# Design review: a nanobody against an archaeal CggR-type domain protein

The target is an archaeal protein annotated as containing a CggR N-terminal DNA binding domain, and the sequence used here may be just one domain of it. The site consists of two helical stretches and the short loop that follows the second. The binder is a nanobody (VHH) of 125 residues.

Target sequence: MTENRDPVGSLSEDVELLERHISILKTVRENQPVGLIRLSEMTGIPKHRVRYSLKLLEQQGIIHATPDGATVTDRYDGFMNEISRYIDDLAGKIEELRKLL

Starting binder: QVQLVESGGGVVQTGDSLMLSCTVSGHTSRIKNLGWFRQTPRKQREFVAAINWEGDVTIYGNSVKGRFTVSRDNAKNMVYLRMNSLKPEDTAVYFCAVGLFLTGPLTRPESYNYWGQGTQVTVSS

Computed backbone of the complex, before any changes:
């Protein structure tokens, strides 16, 4: 097991990953069906990172892979609402952390 | 919080090459994407090229593909546009732009948060 010794680096990486998921999801929603190469070009996200996000989102049933490209499922709206609530909660926790400084 | 300064514009002849530079300063740690746009009088701003911060995703406008190359120098916070085989149609003010978020297509001006003042490129017949 590789231990991350930068106490804040792991949080930053997780936020960036979430940003990539959101960007990819919204891009699929607006341009579906859409393939890996076009998603990478549209978002500026490298293809291997787009592929990783699509894999995870498909495993969660949020995106469906078709021969013509990725599409969102009927779980999209619910999932985006879950993310919104999670971000609101996280923002509150971060504001409390600022008070400790 | 980010400042952009373009340089390298000028007057050249058809068929010449020219390299534009964009110096990026200020708080650069959040930059996601860098782009080049151009504008002529009486026309809308045209997408030219873009590169992500990591330098491994590039995209070009159809009118410049194969002739122009966008690149970055990570150590100097610089982005470059090498323009080869210049044509009179390439005459324009060229703008450098920076996007801090993954909010839309790299080809759209609305995806960029900070803009330079522009540098004139004039290509004589």

Residues are numbered sequentially along each chain, not by an antibody scheme. Every structure and every change in binding described here is a computed prediction, unconfirmed by measurement.

On the target, one helix presents Glu16, Glu19, Arg20 and Ser23. The other ends with Ser40 to Thr43 and leads into the loop of Gly44, Ile45 and Pro46. In the starting binder, Lys32 of CDR1 forms salt bridges with target Glu16 and Glu19, CDR2 lies against the loop and Glu41, and CDR3 reaches both helices. Each variant is built on the best design so far, the incumbent, and compared with it.

## Threonine in place of Asp56

Binder Asp56, in CDR2, rests against target Pro46. Set against the incumbent, the threonine variant is predicted to bind worse. It yields no reliable model of the complex, so its contacts are unknown. Losing the charge or adding a branch next to the backbone may unsettle this part of CDR2. Asp56 stays.

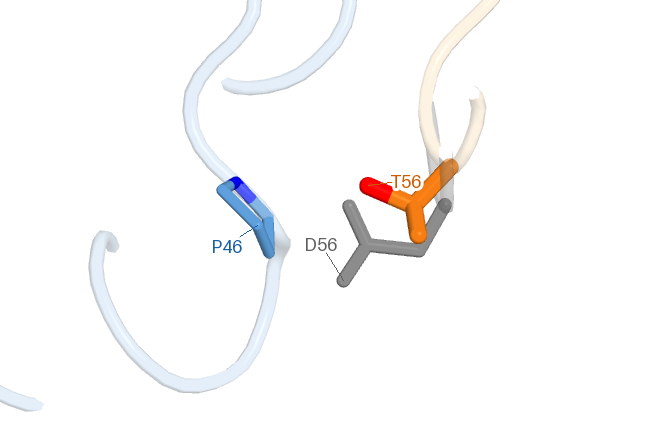
Threonine in place of binder Asp56 beside target Pro46, with the old side chain in gray, the new one in orange and target residues in blue. The close-ups each come from a single predicted structure, whose polar contacts are dashed; the text follows the consensus of the predictions, so the two can differ.

## Isoleucine in place of Asp56, tyrosine in place of Gly104

This variant puts a hydrophobic side chain where Asp56 meets target Pro46, and a large ring where CDR3's Gly104 grazes target Met42. The computed verdict on the pair is that binding worsens. The binder cannot be placed with confidence, and neither swap is kept. Isoleucine, like threonine, is uncharged and β-branched, which may explain the loss, though the tyrosine could also crowd the target.

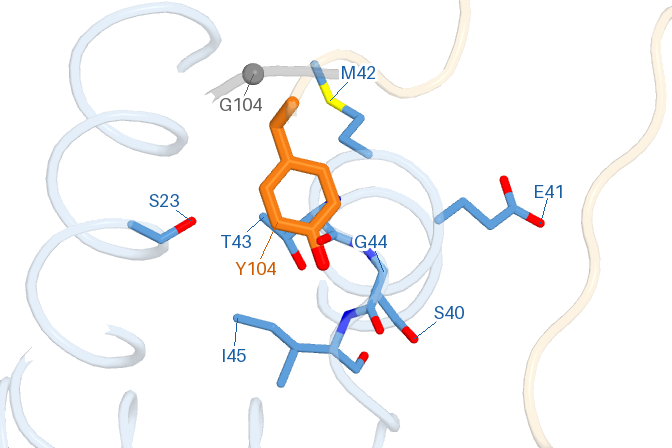
Tyrosine in place of binder Gly104, overlaid on the earlier design's pose, with target Ser23 and Ser40 to Ile45.

## Valine in place of Asn52 and of Leu106

CDR2's Asn52 hydrogen-bonds to the backbone of target Gly44. CDR3's Leu106 makes a backbone-to-backbone hydrogen bond with target Met42 and lies against Thr43 and Gly44. With valine at both positions, predicted binding is down on the incumbent's. No dependable pose emerges. Valine cannot make asparagine's side-chain hydrogen bond and has less reach than leucine, so either swap could be responsible. Both are dropped.

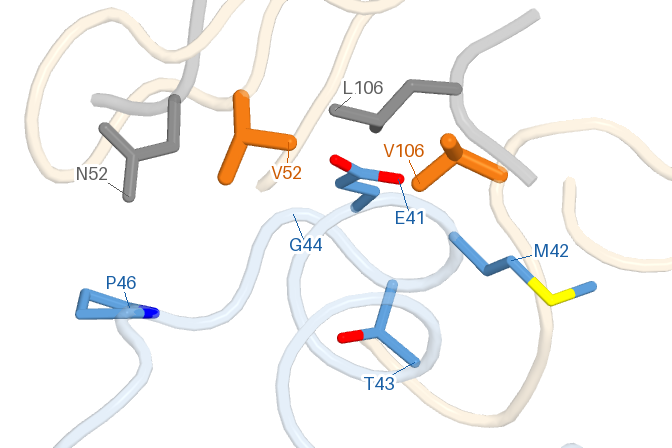
Valine in place of binder Leu106 and Asn52, with target Glu41 to Gly44 and Pro46.

## Aspartate in place of Asn33

Asn33, in CDR1, only brushes target Thr43 and Gly44. With aspartate there, modelled binding deteriorates relative to the incumbent. The arrangement of the complex is uncertain. Because the two side chains have nearly the same shape, the likely cause is the added charge or the lost amide hydrogen-bond donor. Asn33 is retained.

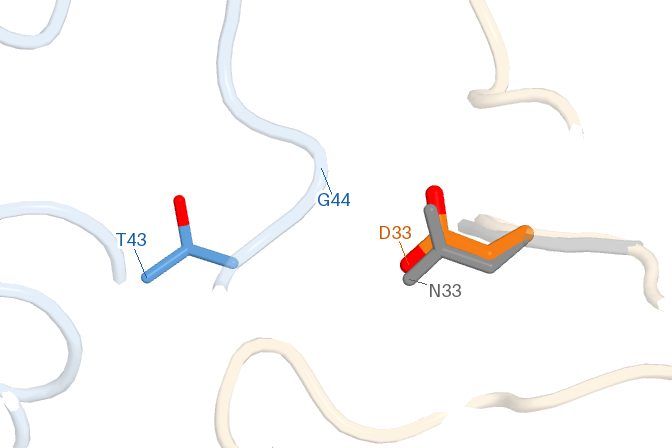
Aspartate in place of binder Asn33, overlaid on the earlier design's pose, with target Thr43 and Gly44.

## Phenylalanine in place of Val57, leucine in place of Pro105

Val57 of CDR2 sits on target Gly44 and Pro46, while Pro105 of CDR3 makes marginal contact with target Met42. The variant's affinity is estimated to be lower than the incumbent's. It has no trustworthy pose to inspect. The ring may be too large for its place on the target loop, or removing proline may loosen CDR3, and this pair cannot separate the two. Neither is carried forward.

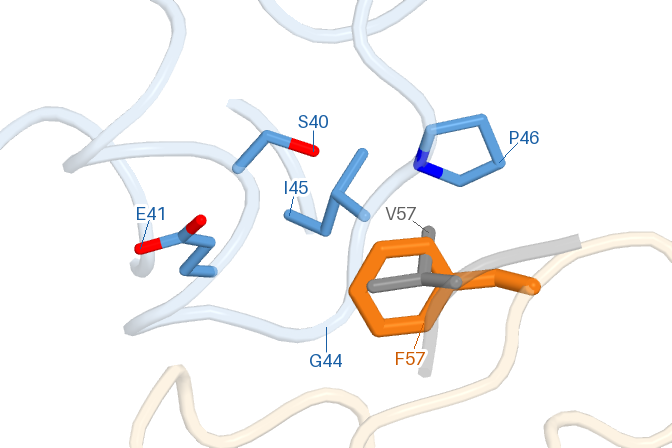
Phenylalanine in place of binder Val57, with target Ser40, Glu41 and Gly44 to Pro46.

## Asparagine in place of Ile59, histidine in place of Leu102

Ile59 of CDR2 leans on target Glu41. Leu102 of CDR3 hydrogen-bonds through its backbone to target Glu19 and Ser23, and nestles against those two residues, Arg20 and Ile45. After both swaps, expected binding is on par with that of the incumbent, which keeps its place.

Asn59 now hydrogen-bonds to the backbone of target Glu41. His102 keeps the backbone bonds, adds a hydrogen bond to the backbone of target Thr43, and packs against Gly44 and Ile45. Binder Phe101 also settles onto target Glu19. The new contacts plausibly offset the packing that is lost, with no net gain.

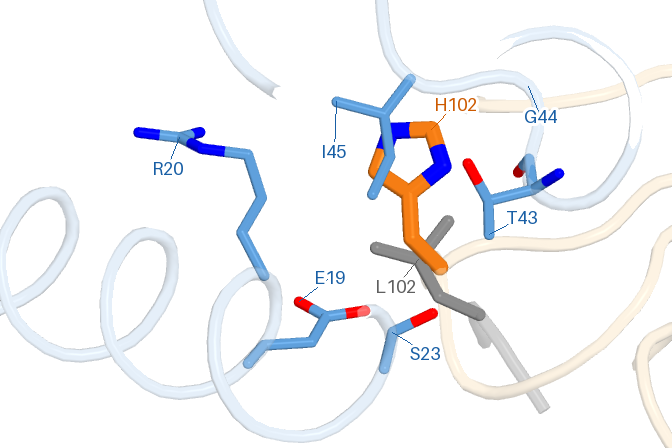
Histidine in place of binder Leu102, with target Glu19, Arg20, Ser23 and Thr43 to Ile45.

## Phenylalanine in place of Val57, alone

Here the only swap is at binder Val57, which covers target Gly44 and Pro46. Compared with the incumbent, the variant's predicted binding is judged worse. No clear pose results, but phenylalanine is evidently enough to cause a loss without any change to Pro105. Glycine and proline probably offer a shallow surface with little room for a ring. Val57 stays.

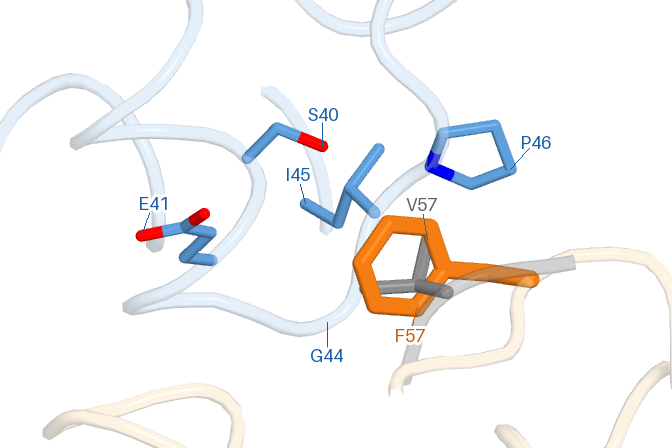
Phenylalanine in place of binder Val57 as a single swap, with target Ser40, Glu41, Gly44, Ile45 and Pro46.

## Serine in place of Val57

Serine offers target Gly44 and Pro46 a smaller, polar partner instead of the binder's valine. The verdict on predicted binding is that it worsens, and the swap is discarded. The complex is too uncertain to show contacts. Taken with the phenylalanine result, this suggests that the position needs a nonpolar side chain of about valine's size.

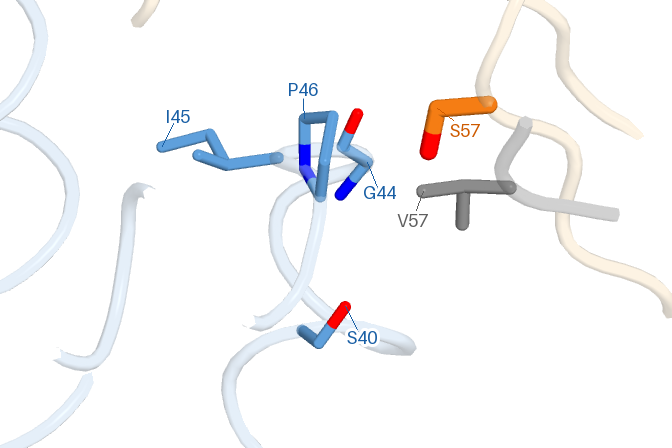
Serine in place of binder Val57, with target Ser40 and Gly44 to Pro46.

## Asparagine in place of Leu102, glutamine in place of Leu106

Two CDR3 leucines become amides: Leu102, which lies among target Glu19, Arg20, Ser23 and Ile45, and Leu106, which covers target Thr43 and Gly44. Computed binding is down against the incumbent, so both leucines remain. The variant finds no convincing placement. Their backbone hydrogen bonds could in principle survive, so lost hydrophobic packing is the likelier cause, though the share of each position is unknown.

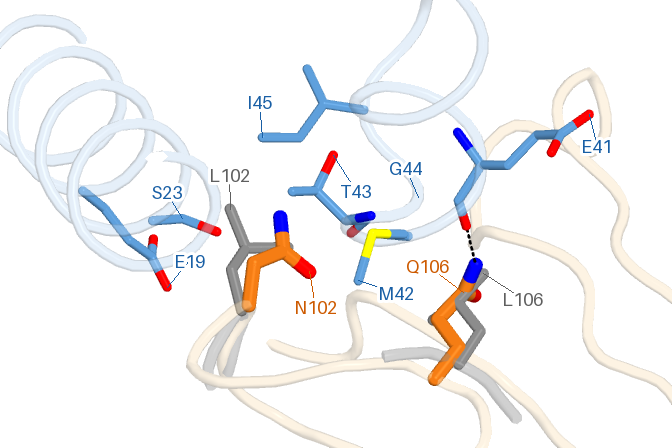
Asparagine in place of binder Leu102 and glutamine in place of Leu106, with target Glu19, Ser23 and Glu41 to Ile45.

## Valine in place of Ile59

This swap trims one carbon from the CDR2 side chain that leans on target Glu41. Relative to the incumbent, predicted binding improves, and the variant becomes the new incumbent. Val59 rests on Glu41 just as isoleucine does, so the contacts do not explain the gain. The shorter side chain may simply fit more easily.

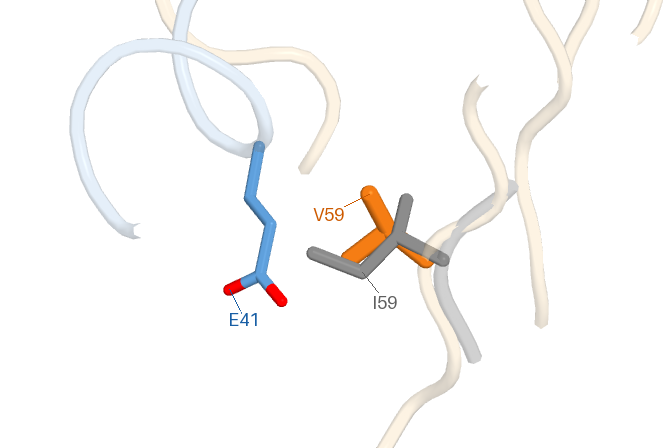
Valine in place of binder Ile59, beside target Glu41.

## Alanine in place of Leu106

Alanine removes most of the binder side chain that covers target Thr43 and Gly44, next to the backbone bond with Met42. The variant's affinity is estimated to be far lower than the incumbent's. No credible pose remains. This single swap shows that the Leu106 side chain matters to the prediction, probably because it buries the end of the target helix and shields the backbone bond from water. Leu106 is kept.

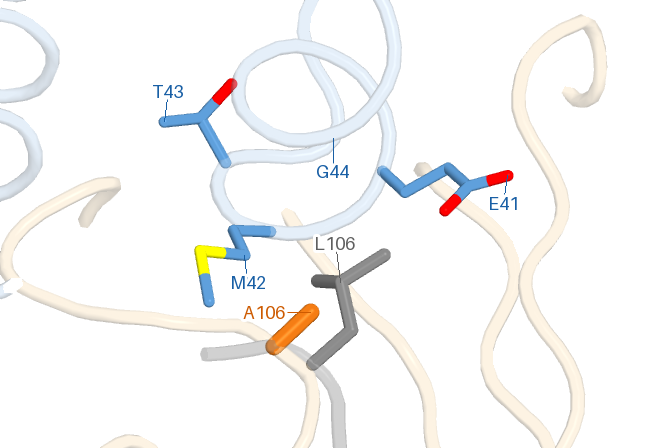
Alanine in place of binder Leu106, with target Glu41 to Gly44.

## Alanine in place of Gly104

Gly104 of CDR3 only skims target Met42, and alanine adds a methyl group there. Modelled binding after the swap is better than the incumbent's. Ala104 packs against target Met42 and Thr43, so the methyl appears to fill a small gap, and it may also stiffen the loop. It joins Val59 in the incumbent.

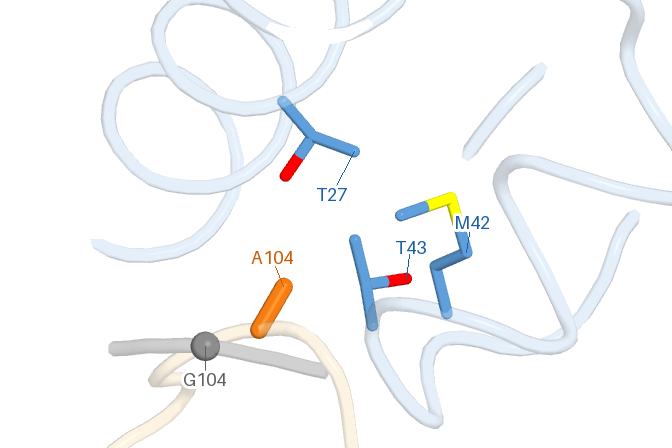
Alanine in place of binder Gly104, with target Thr27, Met42 and Thr43.

## Valine in place of Ala104, alanine in place of Leu106

This variant shifts bulk within CDR3, enlarging Ala104 against target Met42 and Thr43 while shrinking Leu106 over Thr43 and Gly44. Weighed against the incumbent, its binding is predicted to be far worse. It gives no reliable complex and is set aside. Alanine at 106 causes a large loss by itself, so all that can be said of valine at 104 is that it does not make up for it.

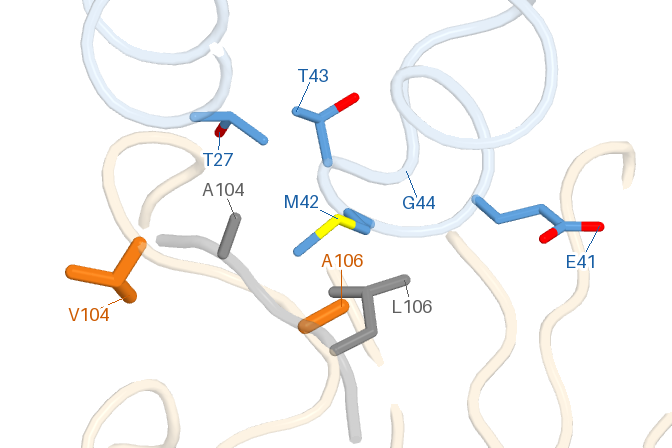
Alanine in place of binder Leu106 and valine in place of Ala104, with target Thr27 and Glu41 to Gly44.

## Lysine in place of Asn33

A long, positively charged side chain replaces the CDR1 asparagine that lightly touches target Thr43 and Gly44. The computed verdict is that binding worsens greatly, and Asn33 stays. The binder's placement is unresolved. Since both charges fare badly here, the position may be too enclosed for a charged group, or asparagine may help to support the binding loops.

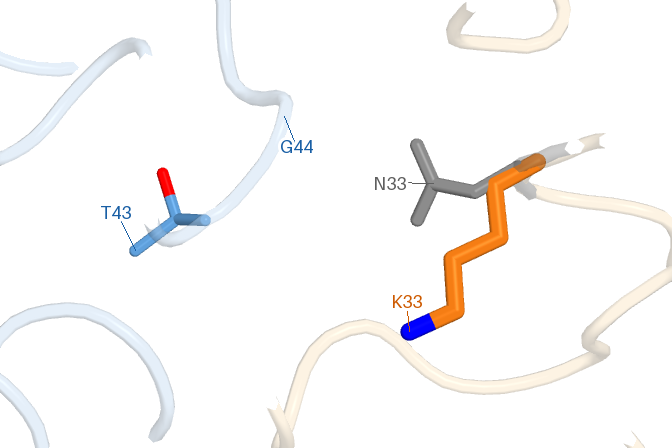
Lysine in place of binder Asn33, with target Thr43 and Gly44.

## Glycine in place of Val59, tyrosine in place of Phe101

Val59 rests on target Glu41, and CDR3's Phe101 grazes target Glu19. With both swapped, expected binding falls below that of the incumbent, which stands.

Gly59 has no lasting contact with the target, and Tyr101 still only grazes Glu19. Packing is also lost between binder Asp56 and target Pro46, binder Ala104 and target Met42, and binder Leu106 and target Gly44. Removing the valine may let the wider interface shift, but a contribution from the tyrosine cannot be excluded.

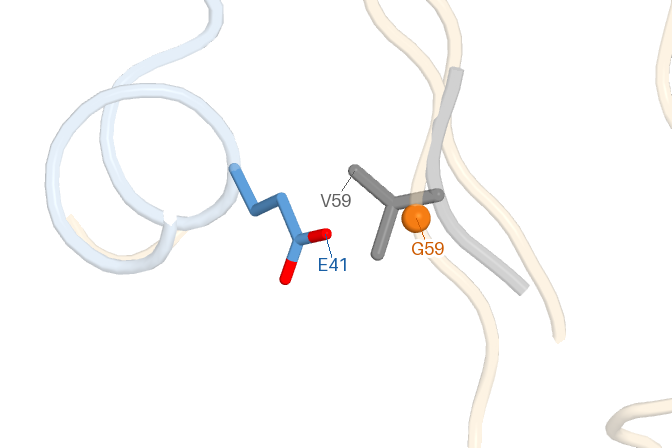
Glycine in place of binder Val59, beside target Glu41.

## Arginine in place of Thr103, aspartate in place of Asn113

Neither Thr103 nor Asn113, both in CDR3, keeps up a contact with the target. With the two charged replacements, predicted binding improves greatly relative to the incumbent, and both are carried forward.

Arg103 just reaches target Met42, Asp113 makes no stable contact, and binder Ala104 gains packing against target Thr27. These small differences hardly explain so large a gain. The swaps may favor a CDR3 shape that suits the site, but neither can be credited alone.

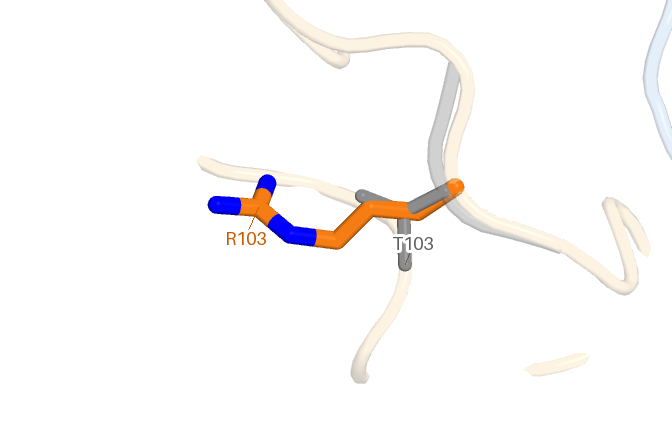
Arginine in place of binder Thr103, with no target residue near enough to be drawn.

## Leucine in place of Phe101

Phe101 of CDR3 has only a glancing contact with target Glu19. The leucine variant's affinity is estimated to be higher than the incumbent's, and it takes over. Leu101 touches Glu19 just as lightly, so the contacts offer no explanation. A smaller, more flexible side chain might help neighboring Leu102 to seat against the helix.

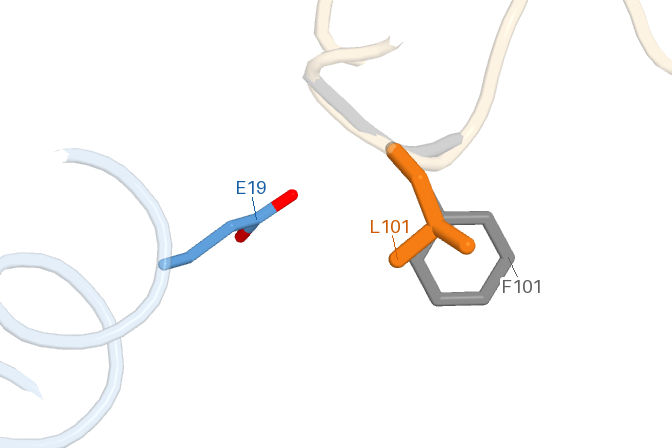
Leucine in place of binder Phe101, beside target Glu19.

## Tyrosine in place of Arg103

An uncharged ring replaces the CDR3 arginine that brushes target Met42. Binding after this swap is predicted to be far worse than the incumbent's, so Arg103 stays. There is no dependable pose to interpret. Arginine's charge or flexibility may be valuable, or tyrosine may be disruptive in itself, so the result does not establish that arginine alone produces the earlier gain.

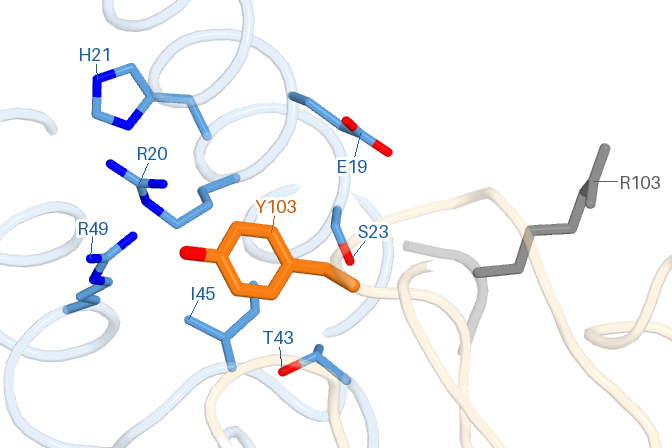
Tyrosine in place of binder Arg103, overlaid on the earlier design's pose, with target Glu19 to His21, Ser23, Thr43, Ile45 and Arg49.

## The resulting design

The best design overall has valine in place of Ile59, leucine in place of Phe101, arginine in place of Thr103, alanine in place of Gly104 and aspartate in place of Asn113.

Final binder: QVQLVESGGGVVQTGDSLMLSCTVSGHTSRIKNLGWFRQTPRKQREFVAAINWEGDVTVYGNSVKGRFTVSRDNAKNMVYLRMNSLKPEDTAVYFCAVGLLLRAPLTRPESYDYWGQGTQVTVSS

It is predicted to bind far better than the starting design, and its interface is modelled with confidence. Most of the original contacts persist, although binder Lys32 now pairs only with target Glu19. Binder Ala104 lies against target Thr27, Met42 and Thr43, and binder Pro105 has closed onto Met42.

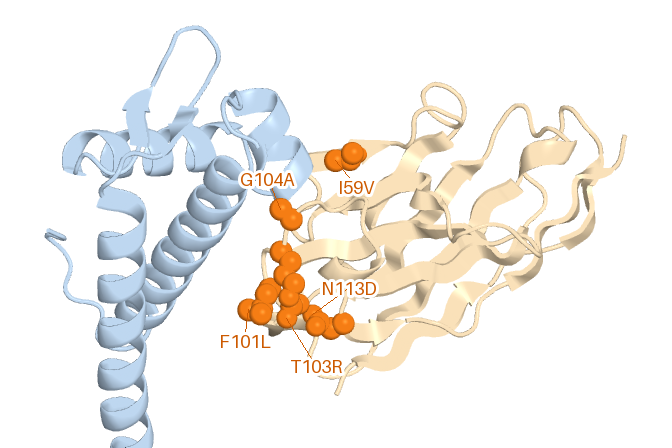
The whole final complex, with the target in pale blue, the binder in pale orange and the side chains that differ from the start as orange spheres.

## What this target wants from a binder

The predictions favor a CDR3 that spans both helices, with backbone hydrogen bonds surrounded by nonpolar packing. Binder Leu106 is the clearest case: it bonds to target Met42, covers Thr43 and Gly44, and should not be cut back to alanine. Leu102 holds the other side at target Glu19 and Ser23, where histidine is tolerated at least alongside Asn59. Between them, alanine suits position 104 better than glycine, while larger residues there appear only in losing pairs.

In CDR2, the predictions favor compact side chains: valine at 57 on target Gly44 and Pro46, valine at 59 on Glu41, and aspartate over a β-branched residue at 56. Binder Asn52 and Lys32 supply a hydrogen bond and a salt bridge that seem worth keeping, though neither is tested alone.

Positions with little direct contact also count. The predictions favor asparagine at 33, leucine at 101, and Arg103 together with Asp113. They argue against aspartate or lysine at 33, phenylalanine or serine at 57, tyrosine at 103, and replacing Leu102 and Leu106 with polar residues together.